The target is a G domain-containing protein from Vibrionaceae.

Target sequence: MENMSENNLICVLYGSSNTGKTTSLRLLAKKLEQIAIAIASITIPNEDDFAVTFILKNKKIGIITGGDDRGAIESGLTQINNNRRCDIIFCASRTKGQTTDFLNETFKKEELRWITNMYVYGNNDEQAFLCNQSVSDFLYNSLLLELAV

Starting antibody Fv, numbered sequentially along each chain: VH: EVQLLESGGGLVQPGGSLRLSCAASGFTVSNHNMSWVRQAPGKGLEWVSSISFLFGSTYYADSVKGRFTISRDNSKNTLYLQMNSLRAEDTAVYYCAREEVDDENEDSLIDVWGQGTTVTVSS VL: QAVLTQPASLSASPGASASLTCTLRSGFNVGEENIYWYQQKPGSPPQYLLRYRSDSNKQQGSGVPSRFSGSKDASANAGILLISGLQSEDEADYYCMIHQPKYIVFGGGTKLTVL

Co-folded model of the target and the binder:
Amino acid sequence: MENMSENNLICVLYGSSNTGKTTSLRLLAKKLEQIAIAIASITIPNEDDFAVTFILKNKKIGIITGGDDRGAIESGLTQINNNRRCDIIFCASRTKGQTTDFLNETFKKEELRWITNMYVYGNNDEQAFLCNQSVSDFLYNSLLLELAV
Amino acid sequence: EVQLLESGGGLVQPGGSLRLSCAASGFTVSNHNMSWVRQAPGKGLEWVSSISFLFGSTYYADSVKGRFTISRDNSKNTLYLQMNSLRAEDTAVYYCAREEVDDENEDSLIDVWGQGTTVTVSS
Amino acid sequence: QAVLTQPASLSASPGASASLTCTLRSGFNVGEENIYWYQQKPGSPPQYLLRYRSDSNKQQGSGVPSRFSGSKDASANAGILLISGLQSEDEADYYCMIHQPKYIVFGGGTKLTVL
Repeated sequence: MENMSENNLICVLYGSSNTGKTTSLRLLAKKLEQIAIAIASITIPNEDDFAVTFILKNKKIGIITGGDDRGAIESGLTQINNNRRCDIIFCASRTKGQTTDFLNETFKKEELRWITNMYVYGNNDEQAFLCNQSVSDFLYNSLLLELAV
Repeated sequence: EVQLLESGGGLVQPGGSLRLSCAASGFTVSNHNMSWVRQAPGKGLEWVSSISFLFGSTYYADSVKGRFTISRDNSKNTLYLQMNSLRAEDTAVYYCAREEVDDENEDSLIDVWGQGTTVTVSS
Repeated sequence: QAVLTQPASLSASPGASASLTCTLRSGFNVGEENIYWYQQKPGSPPQYLLRYRSDSNKQQGSGVPSRFSGSKDASANAGILLISGLQSEDEADYYCMIHQPKYIVFGGGTKLTVL
């Protein structure tokens, strides 16, 4: 019986594959590592993708970088919600298909916050990094605002 | 089955250098936050340094910052502590320590300690 | 000033209870911290005992007897390790610890003698 509170907030960074979603979420995790304790709740499946939790201000915050395939999202969610559900989750998805369908089926509409990934088509490495940094800064500051309230 | 085995301790003169090693078995070093903790003769525990599993970020106690370097070699499943500019107050037993998630998945604790390796800094 | 302060020694009789304190420095709030406890016997590395945050958020180390328990005294800004039904094997050094994002801090340790 589900009588406990749901996840408070699922922030989904959505966009086409290869538009830097993983890099932006990795940068968010690096910012969080400076002010929170990272808790390894799972084995990182590959060097590009991970799922990790942080404890900050008595809130459990999850980050799942693998957003191109439903299995990676589902596996990451299962592992970061182990024992105690996360209060805030950051994850990625594609713009449509199995990843977005899975998230819409799994969470209530009011729990989901869809965030459009920022990307400049035809960019060079410096422009791509600027986009990733800007996205990670937005996610980071959005998190801080949520925790202040 | 999980074990940590330190080596590399010994007698060294002030200003000298040593490199401590911690061979890990029964788990993968890069999947855990790892630490060095020291204990001077007849004294308490003092945290020295940590390396995080996620990005390999390194942290140091103020007393050793700039002189000690923590690192790991994932291919050898080994943690290291490079100690330079050694001082008499660095004399201690040095423990290798593994961090693990508690049952509530709320925080990280040191769950495995090595047996320690002794460093003596003496003229 | 030391972040965690413990009395240097404590003595108690077999079968009695011992209450070991770990006082946090001004600027830390014991109510916001996970307080970890470790036992160390002569010639051995420390061994994890338990963690206490609150009665609903605590952890007993594997194989640690239930006569070891944690609590807090908010008015003293202190964590407490309670050992009831003291046995001679409880004679050891006891350390409290807190974990911060970029560092770990131990208290100075309390030597418990069981008379």

All structures and outcomes here come from comparing computed predictions, and none is measured.

## Round 1: heavy N105E

Heavy Asn105, in CDR-H3, hydrogen-bonds to the backbone of target Asn82. With N105E, the binder is predicted to perform like the starting design, which remains the current lead.

The glutamate instead forms a salt bridge with target Lys60, hydrogen-bonds to Asn83 and rests against Asn83 and Arg84. These gains may only offset the lost bond and the cost of drawing a charge out of water.

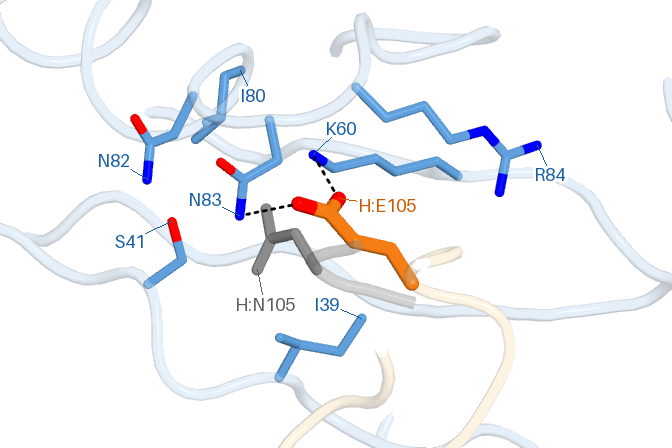
Heavy N105E near target Lys60, Asn82, Asn83 and Arg84, with the old side chain gray, the new one orange and the target blue. Throughout, dashed lines are the polar contacts of just the one model drawn; the text goes by what most predictions agree on, which may be fewer bonds.

## Round 2: light H99D

Light His99, in CDR-L3, lies against target Ile37. The verdict on H99D is sharply reduced predicted binding.

No reliable bound arrangement emerges, but a short, charged aspartate is probably a poor partner for a hydrophobic isoleucine. Histidine stays.

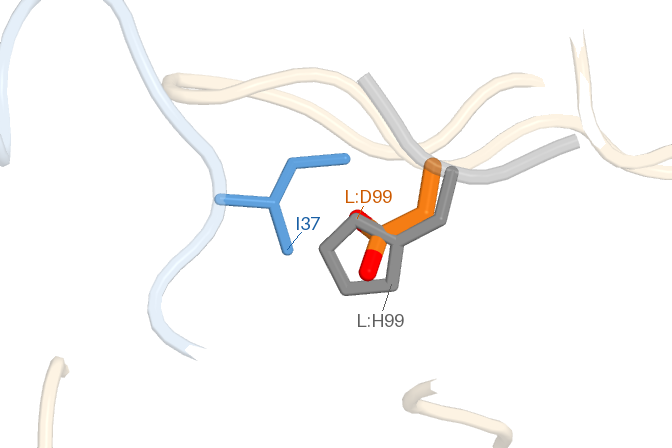
Light H99D beside target Ile37.

## Round 3: heavy F55A

Heavy Phe55, in CDR-H2, contacts target Phe50 and the helix residues Arg26, Ala29 and Lys30. The change to alanine makes the modelled hold on the target far looser.

The variant cannot be placed with confidence. A methyl group presumably leaves bare much of the surface the ring covers.

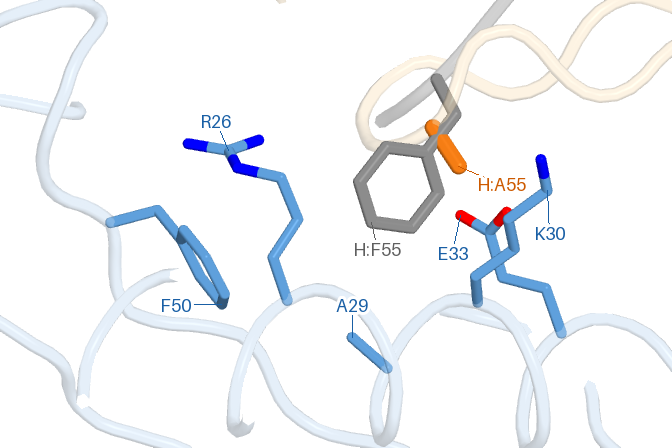
Heavy F55A among target Arg26, Ala29, Lys30 and Phe50.

## Round 4: heavy F55D

The same ring, next to target Arg26 and Lys30, now becomes an acid. Following F55D, the complex shows severely impaired predicted binding.

Again the binding geometry is uncertain. Together with alanine, this suggests that the site needs nonpolar bulk, which a complementary charge cannot replace. Phenylalanine stays.

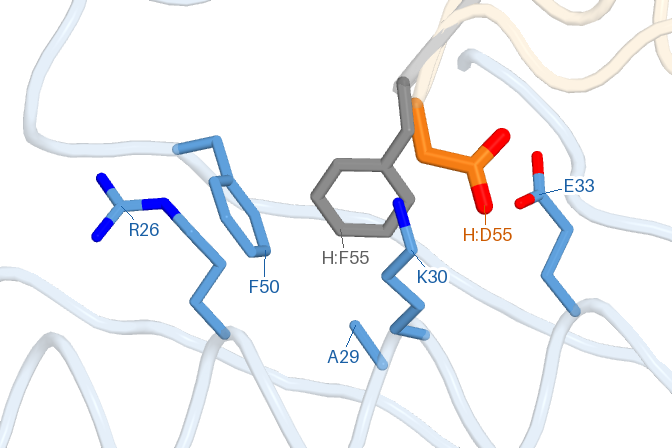
Heavy F55D overlaid on the earlier pose, near target Arg26, Lys30 and Phe50.

## Round 5: heavy S57E

Heavy Ser57 hydrogen-bonds to Glu33 on the target helix. S57E within CDR-H2 is predicted to disfavor binding.

The glutamate only grazes target Glu33 and Gln34, and heavy Phe53 loses contact with target Ile39. Trading a hydrogen bond for two neighboring negative charges is the likely cost, and serine is retained.

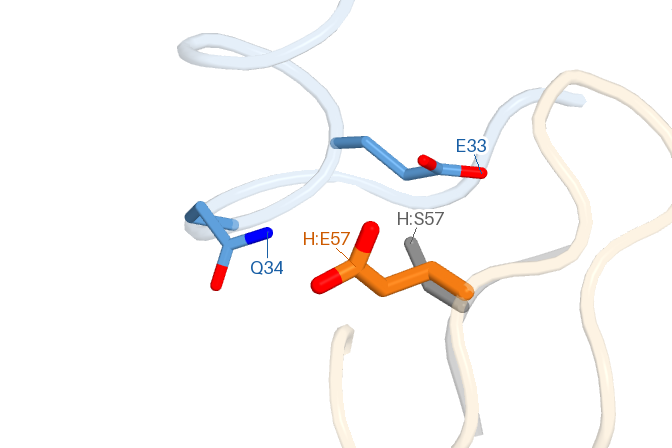
Heavy S57E beside target Glu33 and Gln34.

## Round 6: heavy E106F

Heavy Glu106, in CDR-H3, lies along target Arg84 and forms a salt bridge with it. With E106F, predicted affinity stays about where it was.

The ring meets target Ile55, Asn58 and Arg84, while heavy Asp103 exchanges its backbone hydrogen bond to target Asn83 for a salt bridge with Lys60. Gains and losses seem to balance, and the current lead stands.

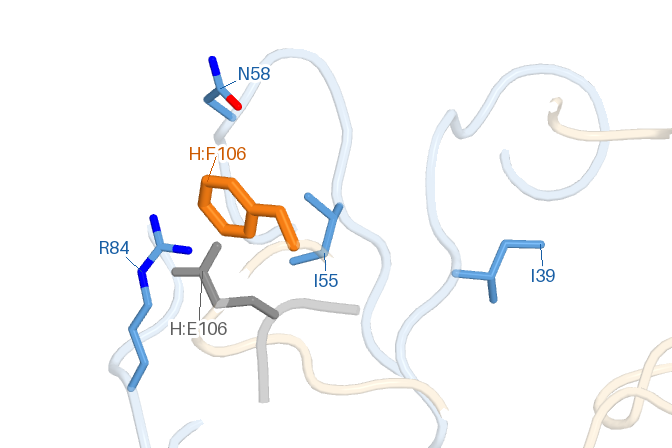
Heavy E106F near target Ile55, Asn58 and Arg84.

## Round 7: heavy L54E

Heavy Leu54, in CDR-H2, nestles against target Phe50 and Val52. The L54E variant is predicted to underperform the current lead by a wide margin.

There is no dependable pose to inspect, but burying a carboxylate against this hydrophobic patch would probably be costly.

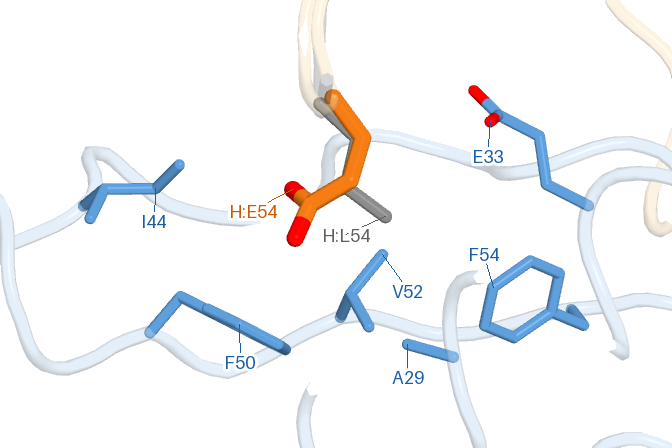
Heavy L54E overlaid on the earlier pose, near target Glu33, Phe50 and Val52.

## Round 8: light P101G

Light Pro101, in CDR-L3, sits on target Ile35 and Ala36, where the helix ends. The computed verdict on P101G is greatly reduced binding.

The complex has no well-defined arrangement. Glycine removes the ring and frees the backbone, so both contact surface and loop shape may suffer.

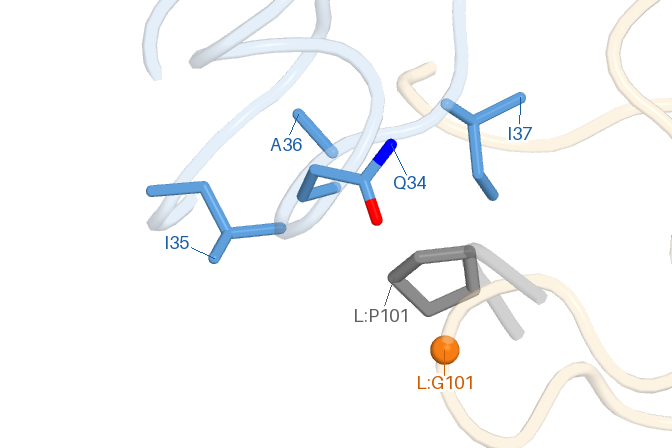
Light P101G overlaid on the earlier pose, beside target Ile35 and Ala36.

## Round 9: heavy Y59R

Heavy Tyr59, in CDR-H2, only brushes target Glu33 and Gln34. Changing it to arginine leaves the predicted hold much looser.

No trustworthy pose results, and the tyrosine's faint contacts do not explain so large a loss. Its ring may help support the neighboring loops.

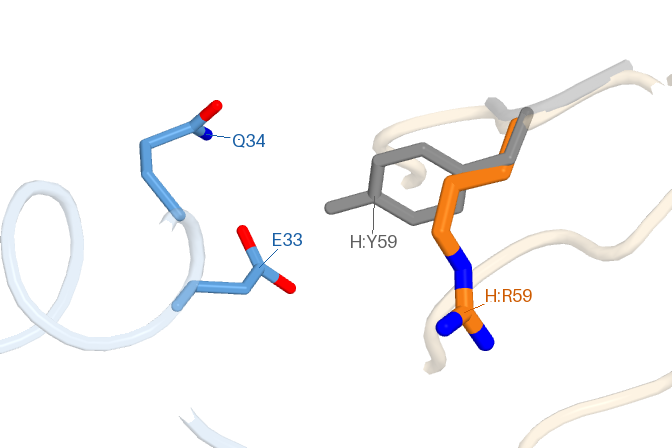
Heavy Y59R overlaid on the earlier pose, beside target Glu33 and Gln34.

## Round 10: heavy F53Q

Heavy Phe53, in CDR-H2, covers target loop residues Ala38, Ile39 and Ala40. Following F53Q, the modelled complex shows improved binding, and this variant becomes the current lead.

The glutamine just reaches target Ala40, while heavy Glu106 gains contact with target Ile55. Removing the rigid ring may let the binder settle better elsewhere, though the local contacts alone do not explain the gain.

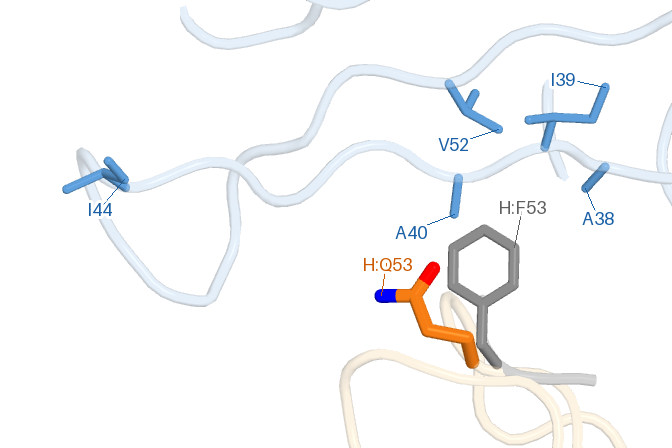
Heavy F53Q near target Ala38, Ile39 and Ala40.

## Round 11: light P101L

Leucine replaces the light-chain proline that rests on target Ile35 and Ala36. P101L within CDR-L3 is predicted to strongly disfavor binding.

The variant finds no convincing placement. Since neither glycine nor a larger hydrophobic residue can substitute, proline's compact shape and constrained backbone probably matter.

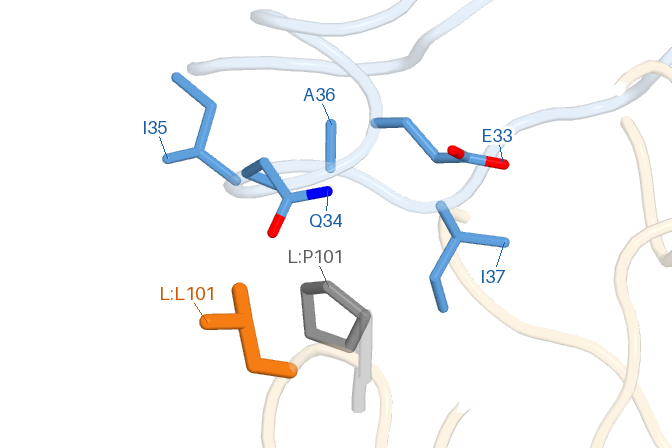
Light P101L overlaid on the earlier pose, near target Ile35, Ala36 and Ile37.

## Round 12: light K102T

Light Lys102, in CDR-L3, leans on target Gln34. With K102T, predicted affinity rises, and the mutation joins heavy F53Q in the current lead.

Threonine touches the same residue, so the contacts offer no clear explanation. A short, branched side chain may give up less freedom on binding than a flexible lysine.

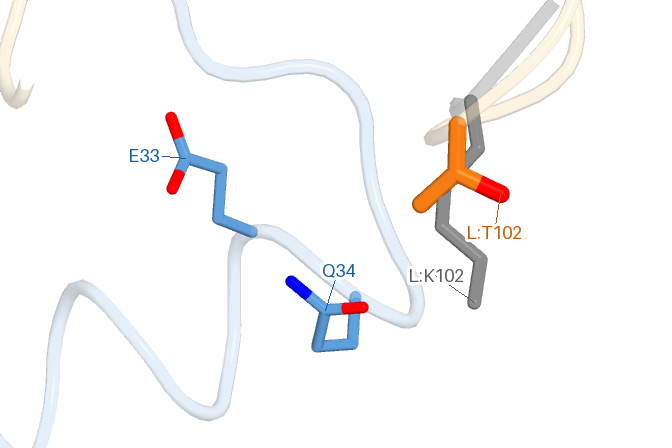
Light K102T beside target Glu33 and Gln34.

## Round 13: heavy S108I

Heavy Ser108, in CDR-H3, has no consistent contact with the target. Carrying S108I, the binder is predicted to outperform the current lead, and the mutation is kept.

The isoleucine reaches target Ile37, which light His99 also touches. Heavy Asp103 gains a hydrogen bond to target Asn82, and heavy Glu106 gains packing against target Ile39 and Arg84, although heavy Leu54 loses target Ala40 and Phe50. Fuller burial of the hydrophobic target loop plausibly drives the improvement.

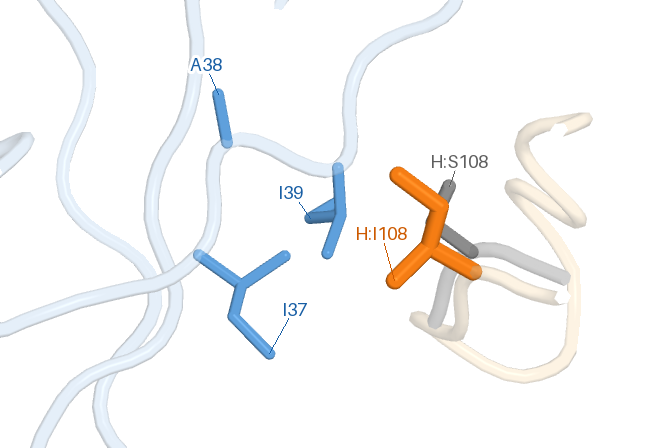
Heavy S108I near target Ile37, Ala38 and Ile39.

## Round 14: heavy D107Y

Heavy Asp107, in CDR-H3, makes only glancing contact with target Ile39. The verdict on D107Y is essentially unchanged predicted binding.

Tyrosine engages that residue just as lightly, which may explain the tolerance. New contacts of heavy Leu54, Asp103 and Glu104 with target Glu33, Ile39 and Asn83, respectively, bring no net benefit. Aspartate stays.

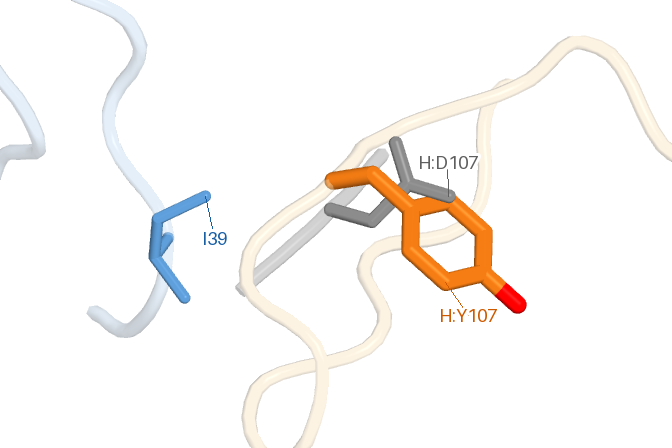
Heavy D107Y beside target Ile39.

## Round 15: light Q100W

Light Gln100, in CDR-L3, skims target Ile37. The change to tryptophan makes the expected hold far looser.

The indole finds no lasting target contact, and heavy Tyr59 loses the hydrogen bond it makes to target Gln34 in the current lead. Heavy Phe55 picks up target Glu33, and light Pro101 picks up target Ile37. The bulky ring may distort the loop and shift the interface, so glutamine is retained.

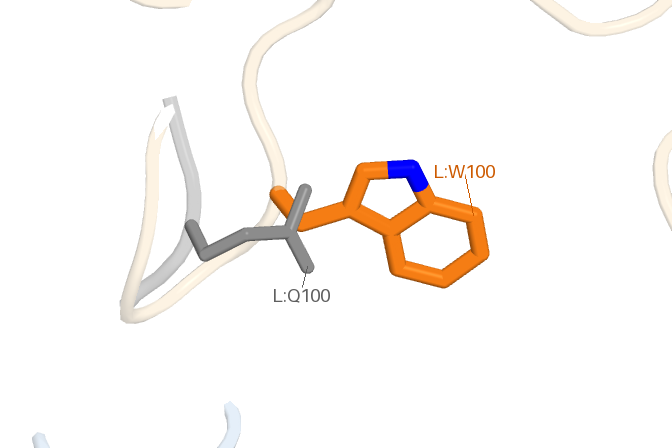
Light Q100W, with no target residue close enough to be drawn.

## Round 16: heavy D103N

Heavy Asp103, in CDR-H3, has a hydrogen bond to target Asn82 and a backbone hydrogen bond to Asn83. Following D103N, the complex shows about the same predicted binding, and the current lead stands.

Asparagine keeps only the backbone bond, suggesting that the charge and the bond to target Asn82 add little.

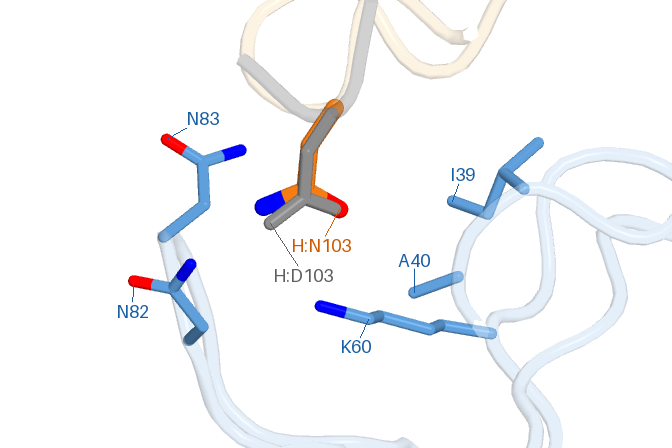
Heavy D103N near target Lys60, Asn82 and Asn83.

## Round 17: heavy D103T

Threonine now replaces the same aspartate, bonded to target Asn82 and Asn83. D103T within CDR-H3 has a roughly neutral influence on predicted binding and is not carried forward.

Both hydrogen bonds disappear, leaving slight contact with target Ile39 and Asn83. Water may satisfy these polar groups about as well as they satisfy each other.

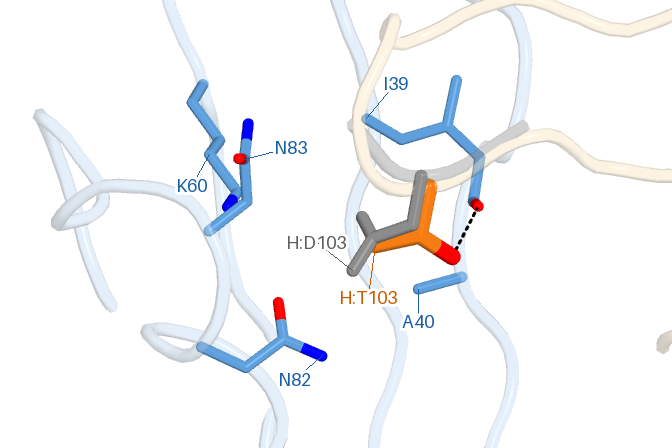
Heavy D103T near target Ile39, Asn82 and Asn83.

## The resulting design

The best design combines heavy F53Q, light K102T and heavy S108I. It is predicted to bind far better than the start, with a confidently modelled interface.

Final sequence: VH: EVQLLESGGGLVQPGGSLRLSCAASGFTVSNHNMSWVRQAPGKGLEWVSSISQLFGSTYYADSVKGRFTISRDNSKNTLYLQMNSLRAEDTAVYYCAREEVDDENEDILIDVWGQGTTVTVSS VL: QAVLTQPASLSASPGASASLTCTLRSGFNVGEENIYWYQQKPGSPPQYLLRYRSDSNKQQGSGVPSRFSGSKDASANAGILLISGLQSEDEADYYCMIHQPTYIVFGGGTKLTVL

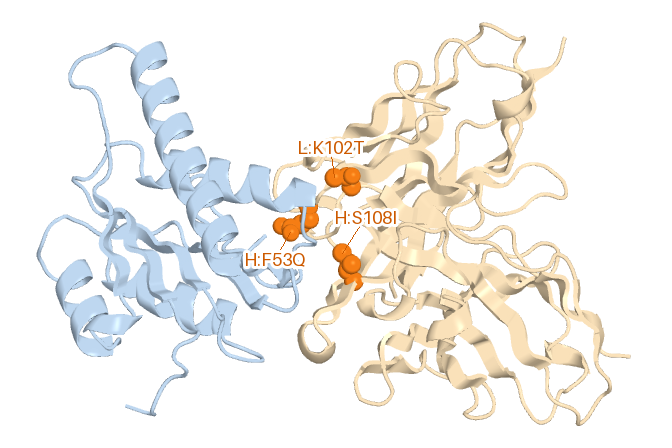
The final complex, with the target pale blue, the binder pale orange and the mutated side chains as orange spheres.

The predictions favor nonpolar coverage of two target regions. Around the helix face, Phe50 and Val52, they prefer an aromatic ring at heavy 55 and leucine at heavy 54. Along target Ile35 to Ile37, they prefer proline at light 101, histidine at light 99 and isoleucine at heavy 108.

Between these regions, the hydroxyl-bearing heavy Ser52 and Ser57 hydrogen-bond to target Glu33, and heavy Tyr59 to target Gln34. Glutamine is favored over phenylalanine at heavy 53, and threonine over lysine at light 102. Heavy 103, 105, 106 and 107 tolerate the substitutions tried without gaining from them.

The predictions argue against acids facing the hydrophobic patches or target Glu33, against shrinking heavy Phe55 or replacing light Pro101, and against arginine at heavy 59 or tryptophan at light 100.